The target, a yippee-like protein from willow (Salix): MGRLFIETVNDSRGESGEGGGGRRIFKCKWCKVEFASYYDIFSKDFQGRFGRAYLFRKVVNISLGPNEERKLASGFHTVRDIYCTSCQQILGWKYEKAVEESQKYKEGMFILEKERMLKEGW

The starting design, a 70-residue minibinder: QGPNAPVTAEEVRRLLDELRRDPEGSLDRVERLFDRYPRQADRTGKVPPEVGRLIHELVRLYIRVMDARQ

Backbone model:
Amino acid sequence: MGRLFIETVNDSRGESGEGGGGRRIFKCKWCKVEFASYYDIFSKDFQGRFGRAYLFRKVVNISLGPNEERKLASGFHTVRDIYCTSCQQILGWKYEKAVEESQKYKEGMFILEKERMLKEGW
Amino acid sequence: QGPNAPVTAEEVRRLLDELRRDPEGSLDRVERLFDRYPRQADRTGKVPPEVGRLIHELVRLYIRVMDARQ
Repeated sequence: MGRLFIETVNDSRGESGEGGGGRRIFKCKWCKVEFASYYDIFSKDFQGRFGRAYLFRKVVNISLGPNEERKLASGFHTVRDIYCTSCQQILGWKYEKAVEESQKYKEGMFILEKERMLKEGW
Repeated sequence: QGPNAPVTAEEVRRLLDELRRDPEGSLDRVERLFDRYPRQADRTGKVPPEVGRLIHELVRLYIRVMDARQ
């Protein structure tokens, strides 16, 4: 059976900027594949479907569900649910479109729920 | 500029100019603005459209800078 490539997170800012320090990585709680660098967090003050979430500017090792229109607390958005490519656990969603101008900055970014991730390196 | 102060168009334009001129030296200030803005946008529900557009532009520039560093 063929498998999707499992990527490692690029954490160049952590590697180059903190005394050659270790990587600070978020991983899948269940299967431990890497999702994102700490330095790709855009905001720590978001809400997912079932709890608090971080907004990331980029993530890896995820697959996307279909476009869905949702009315969120911050207004109407088009989102796609995101899943771990390895174990298929639902993680959060990607913002595809935001109707309100004040919210368009999120387009192209991902929320991942804190309870679905483990931290490595701090 | 306190953590709850409203984000203004002038502030965002200034950070855009700073990020273009000195990307390395402005990252911390830009990232602190990104901590403030989502809270303001969610709490008030009334962010001037120009501020929203400028934040979006700042985010896009920031991502280009971060990608270039890799």

The site combined the target's Phe42, Phe46, Tyr105 and Met109 with polar and charged neighbors, including Arg13, Asp45, Arg57 and Ser102. The binder met it mainly through its second and third helices. Nothing was measured in a lab: all structures and effects on binding were computed. Each step made a replacement in the binder and was compared with the reference, the best design so far.

The Pro49→Glu variant was predicted to bind about as well as the starting design. Proline, in the third helix, had only grazed the target's Glu101, while glutamate rested against it, and the binder's Asp42 gained a hydrogen bond to Gln103. Pairing like charges may have offset any benefit, and proline stayed.

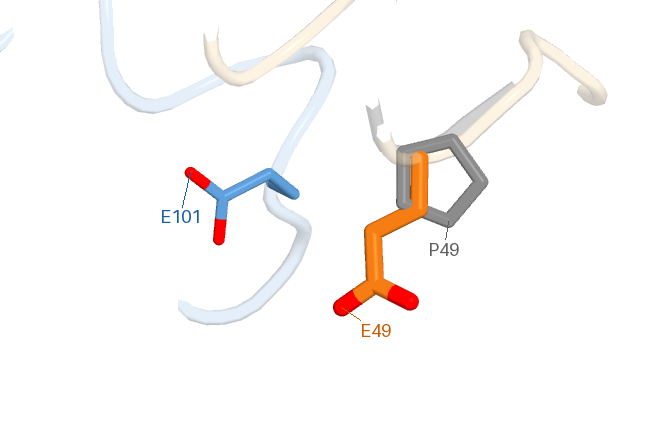
Pro49→Glu beside the target's Glu101, with the old side chain gray, the new one orange and target residues blue. Dashes in these pictures mark polar contacts in a single prediction; a bond that most other predictions lack is treated as absent in the text.

With Ala41→Leu, predicted binding deteriorated. Alanine, in the second helix, had brushed the target's Ser102 and Gln103. The leucine variant could not be placed reliably, which left the cause unclear, and it was dropped.

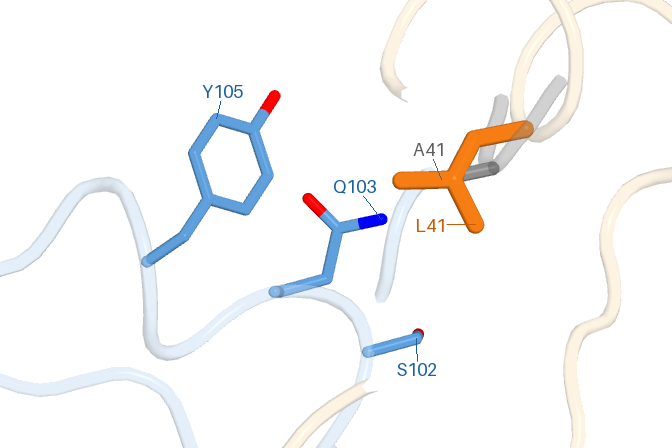
Ala41→Leu with the target's Ser102, Gln103 and Tyr105.

The complex bearing Phe34→Tyr was likely much looser than the reference. The second-helix phenylalanine had leaned on the target's Phe42, and the variant had no dependable binding position. There may have been no room for an added hydroxyl.

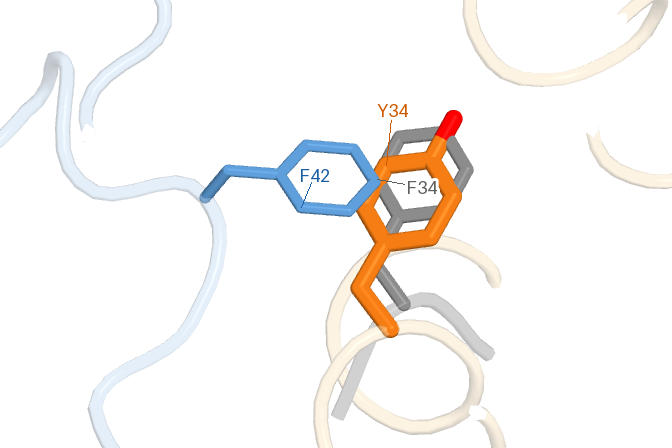
Phe34→Tyr beside the target's Phe42.

Phe34→Gly greatly improved predicted affinity and became the reference. The ring's contact with the target's Phe42 gave way to a hydrogen bond from the binder's backbone to Ser43. The binder's His56 also bonded to the backbone of Lys104, and its Ile63 reached Met109, though its Asp28 neared the like-charged Glu18. Glycine usually destabilizes helices, but removing the ring probably let this one sit closer, which would also fit tyrosine's result.

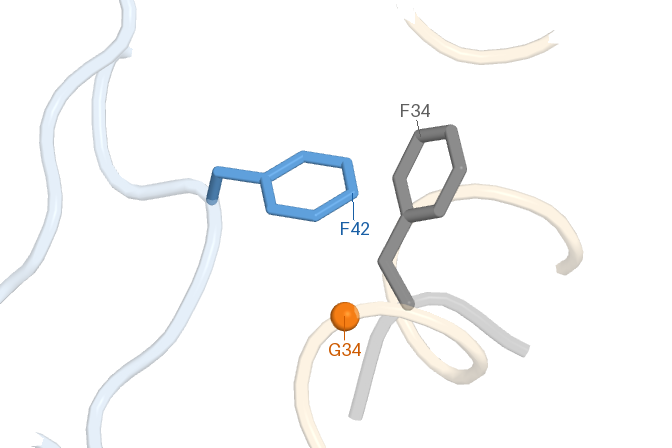
Phe34→Gly beside the target's Phe42.

When Ala41→Leu was introduced alongside Gly34, the modelled complex was about as tight as the reference. Leucine now lay against the target's Ser102, which alanine had only skimmed. Its effect seemed to depend on the surrounding interface, and it was not kept.

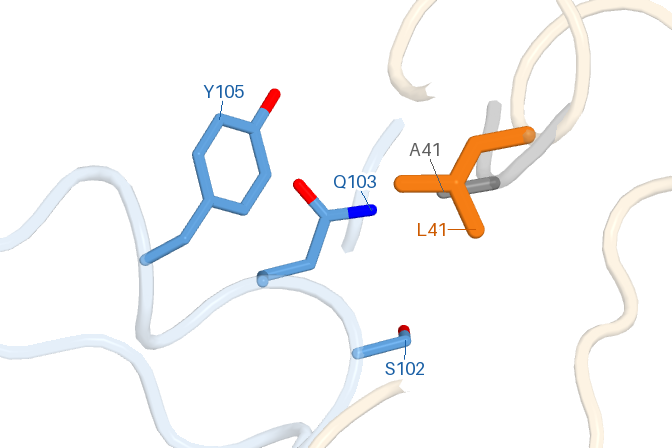
Ala41→Leu and the target's Ser102, Gln103 and Tyr105.

The Pro38→Leu variant was expected to bind far more weakly. Proline had nestled against the target's Phe46 and Tyr105, whereas the variant's placement was uncertain. Proline's compact ring fits well against aromatic faces, and leucine may have been too bulky or changed the second helix's local shape.

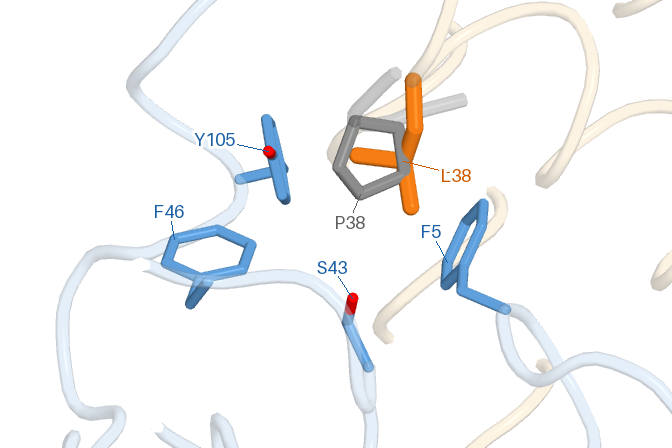
Pro38→Leu among the target's Phe5, Ser43, Phe46 and Tyr105.

After Glu31→Gln, predicted binding was essentially unchanged. This second-helix residue gave up a salt bridge with the target's Arg13, instead hydrogen bonding to the backbone of Ile41 and Phe42 and touching Phe42. The binder's Asp28 was also no longer close to Glu18. The trade appeared even, and glutamate remained.

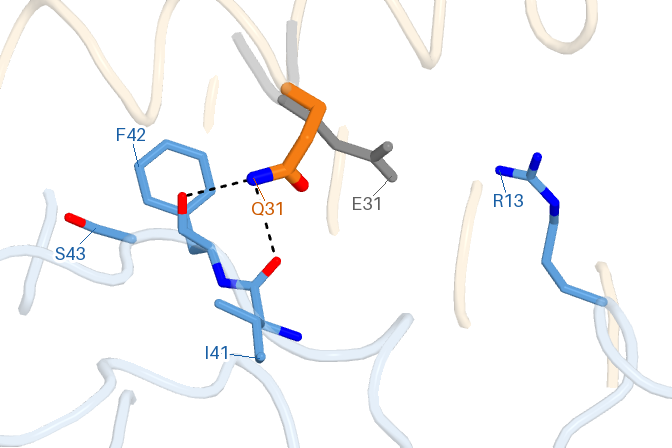
Glu31→Gln with the target's Arg13, Ile41, Phe42 and Ser43.

Tyr37→Phe gave what was likely a far looser complex. Tyrosine, on the second helix, had lain against the target's Tyr105 and hydrogen bonded to the backbone of Ser102. Phenylalanine touched both but could not make that bond, and the binder's Ile63 lost Met109. The hydroxyl appeared to be an important anchor.

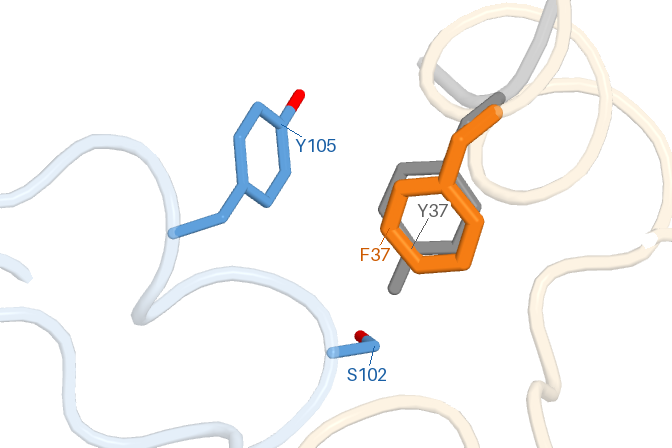
Tyr37→Phe beside the target's Ser102 and Tyr105.

Ile63→Val retained about the reference's predicted affinity. On the third helix, isoleucine had rested against the target's Arg57 and Met109. The shorter valine scarcely reached them, while the binder's Val59 picked up Met109. Hydrophobic bulk here apparently mattered little, and the reference stood.

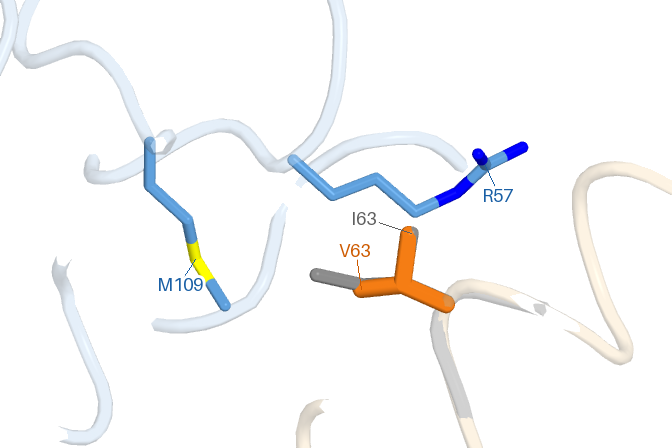
Ile63→Val with the target's Arg57 and Met109.

When Tyr62→Ile was introduced, the computed complex was much weaker. The third-helix tyrosine had met the target's Phe42, but isoleucine met Arg57. Other contacts shifted too: the binder's Glu31 left Arg13 for the target's Tyr38 and Lys44, its Leu27 touched Arg13, and its Ile63 lost Met109. The aromatic ring may have helped hold the binder in position.

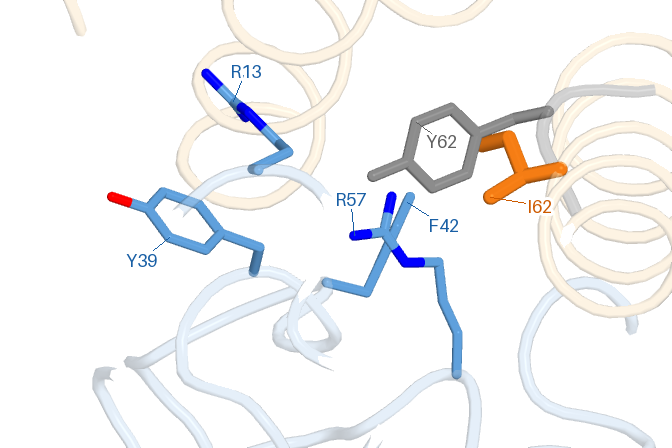
Tyr62→Ile among the target's Arg13, Tyr39, Phe42 and Arg57.

The Asp35→Met variant was predicted to bind more weakly than the reference. Both side chains only grazed the target's Phe42 from the second helix, and the binder's Val59 gained contact with Met109. These contacts did not explain the decline, and aspartate stayed.

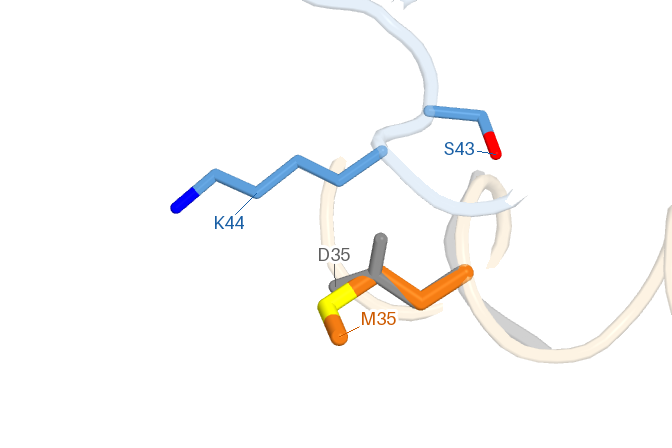
Asp35→Met near the target's Ser43 and Lys44.

With Tyr37→Glu, predicted binding deteriorated sharply. Tyrosine had engaged the target's Ser102 backbone and Tyr105, and the variant found no trustworthy placement. Glutamate has no ring and cannot normally donate a hydrogen bond. Taken with the phenylalanine result, this suggested that the position needed a hydroxyl held where tyrosine's ring puts it.

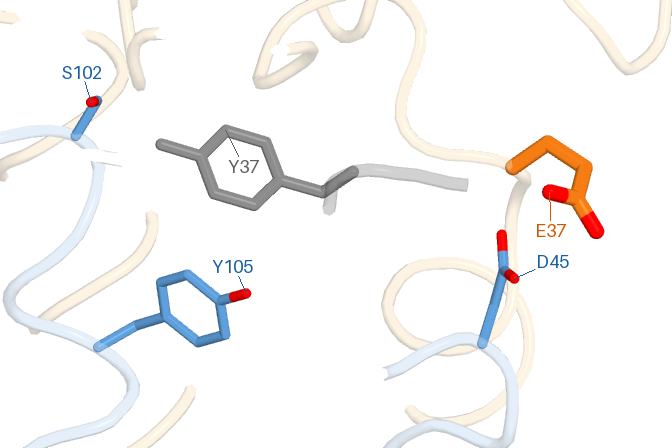
Tyr37→Glu, laid onto the earlier design's pose, with the target's Asp45, Ser102 and Tyr105.

The complex carrying Val59→Ile was likely far looser. Valine, on the third helix, had sat against the target's Phe42 and Tyr105. Isoleucine kept Phe42 but exchanged Tyr105 for Met109, while the binder's Ile63 lost Met109 and its Tyr37 pressed against Ser102. Even an extra methyl group seemed enough to disturb this snug fit.

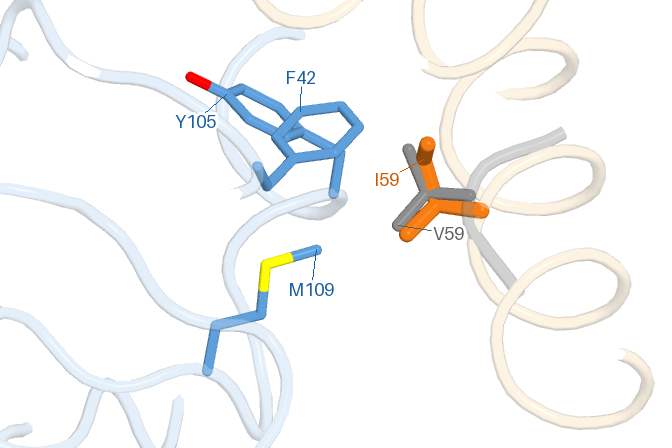
Val59→Ile among the target's Phe42, Tyr105 and Met109.

Met66→Ser left predicted affinity about where it was. Both residues touched the target's Arg57 from late in the third helix, so methionine's long hydrophobic chain seemed dispensable. With no clear gain, serine was not adopted.

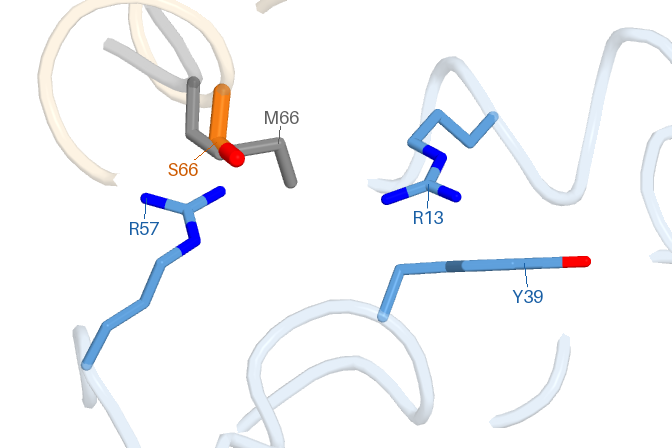
Met66→Ser with the target's Arg13, Tyr39 and Arg57.

When Ile63→Gln was introduced, the modelled complex was tighter, and this became the reference. Glutamine gave up isoleucine's contact with the target's Met109 but stayed against Arg57 and added a hydrogen bond to it. An amide oxygen is a natural partner for arginine, which may explain why glutamine helped where valine had made little difference.

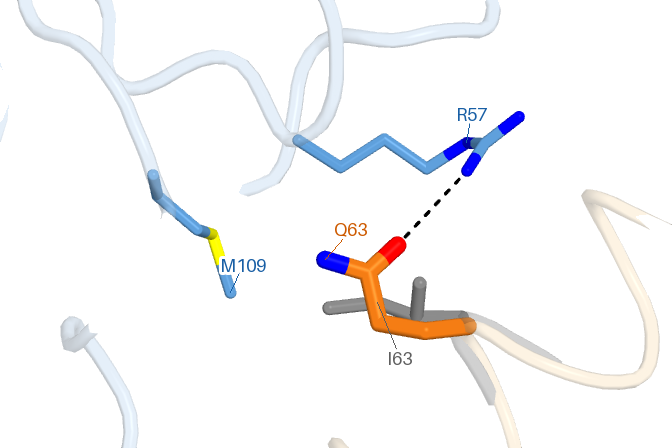
Ile63→Gln beside the target's Arg57 and Met109.

The Ala41→Leu variant, now built on Gly34 and Gln63, had predicted binding on par with the reference. Leucine again made fuller contact with the target's Ser102, but the binder's Val47 lost its own, while Tyr62 gained contact with Phe42. The changes seemed to cancel, and alanine stayed.

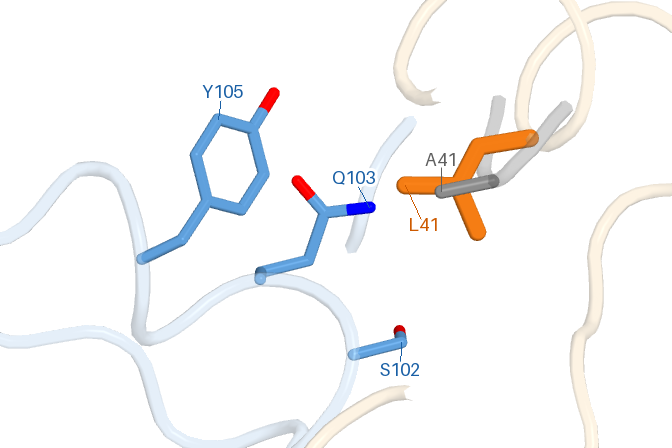
Ala41→Leu near the target's Ser102, Gln103 and Tyr105.

The best design overall carried Phe34→Gly and Ile63→Gln. It had a confidently modelled interface and was predicted to bind far better than the start.

Its sequence: QGPNAPVTAEEVRRLLDELRRDPEGSLDRVERLGDRYPRQADRTGKVPPEVGRLIHELVRLYQRVMDARQ

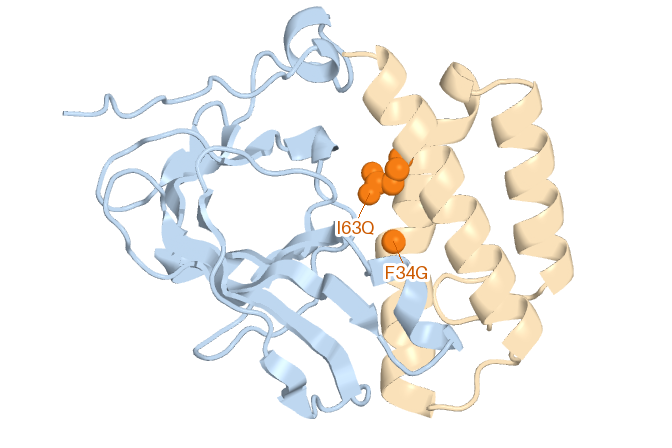
The whole final complex, with the target pale blue, the binder pale orange and the side chains that differ from the start as orange spheres.

For this target, the predictions favor a close fit around its Phe42, Phe46 and Tyr105. On the binder, that means glycine at 34 with its backbone bonded to Ser43, tyrosine at 37 reaching the Ser102 backbone, and compact proline at 38 and valine at 59. Tyrosine at 62 and aspartate at 35 are also worth keeping, though the reasons are less clear.

Around that core, the predictions favor polar partners, notably glutamine at 63 for the target's Arg57. The final model also paired the binder's Asp67 with Arg57, Asp28 and Glu31 with Arg13, and Arg39 with Asp45, although only Glu31 was varied and its charge proved replaceable. Positions 49 and 66 tolerated the replacements tried, and leucine at 41 never helped. The things to avoid are a ring at 34, larger side chains at 38 or 59, methionine at 35, and giving up the tyrosine at 37 or 62.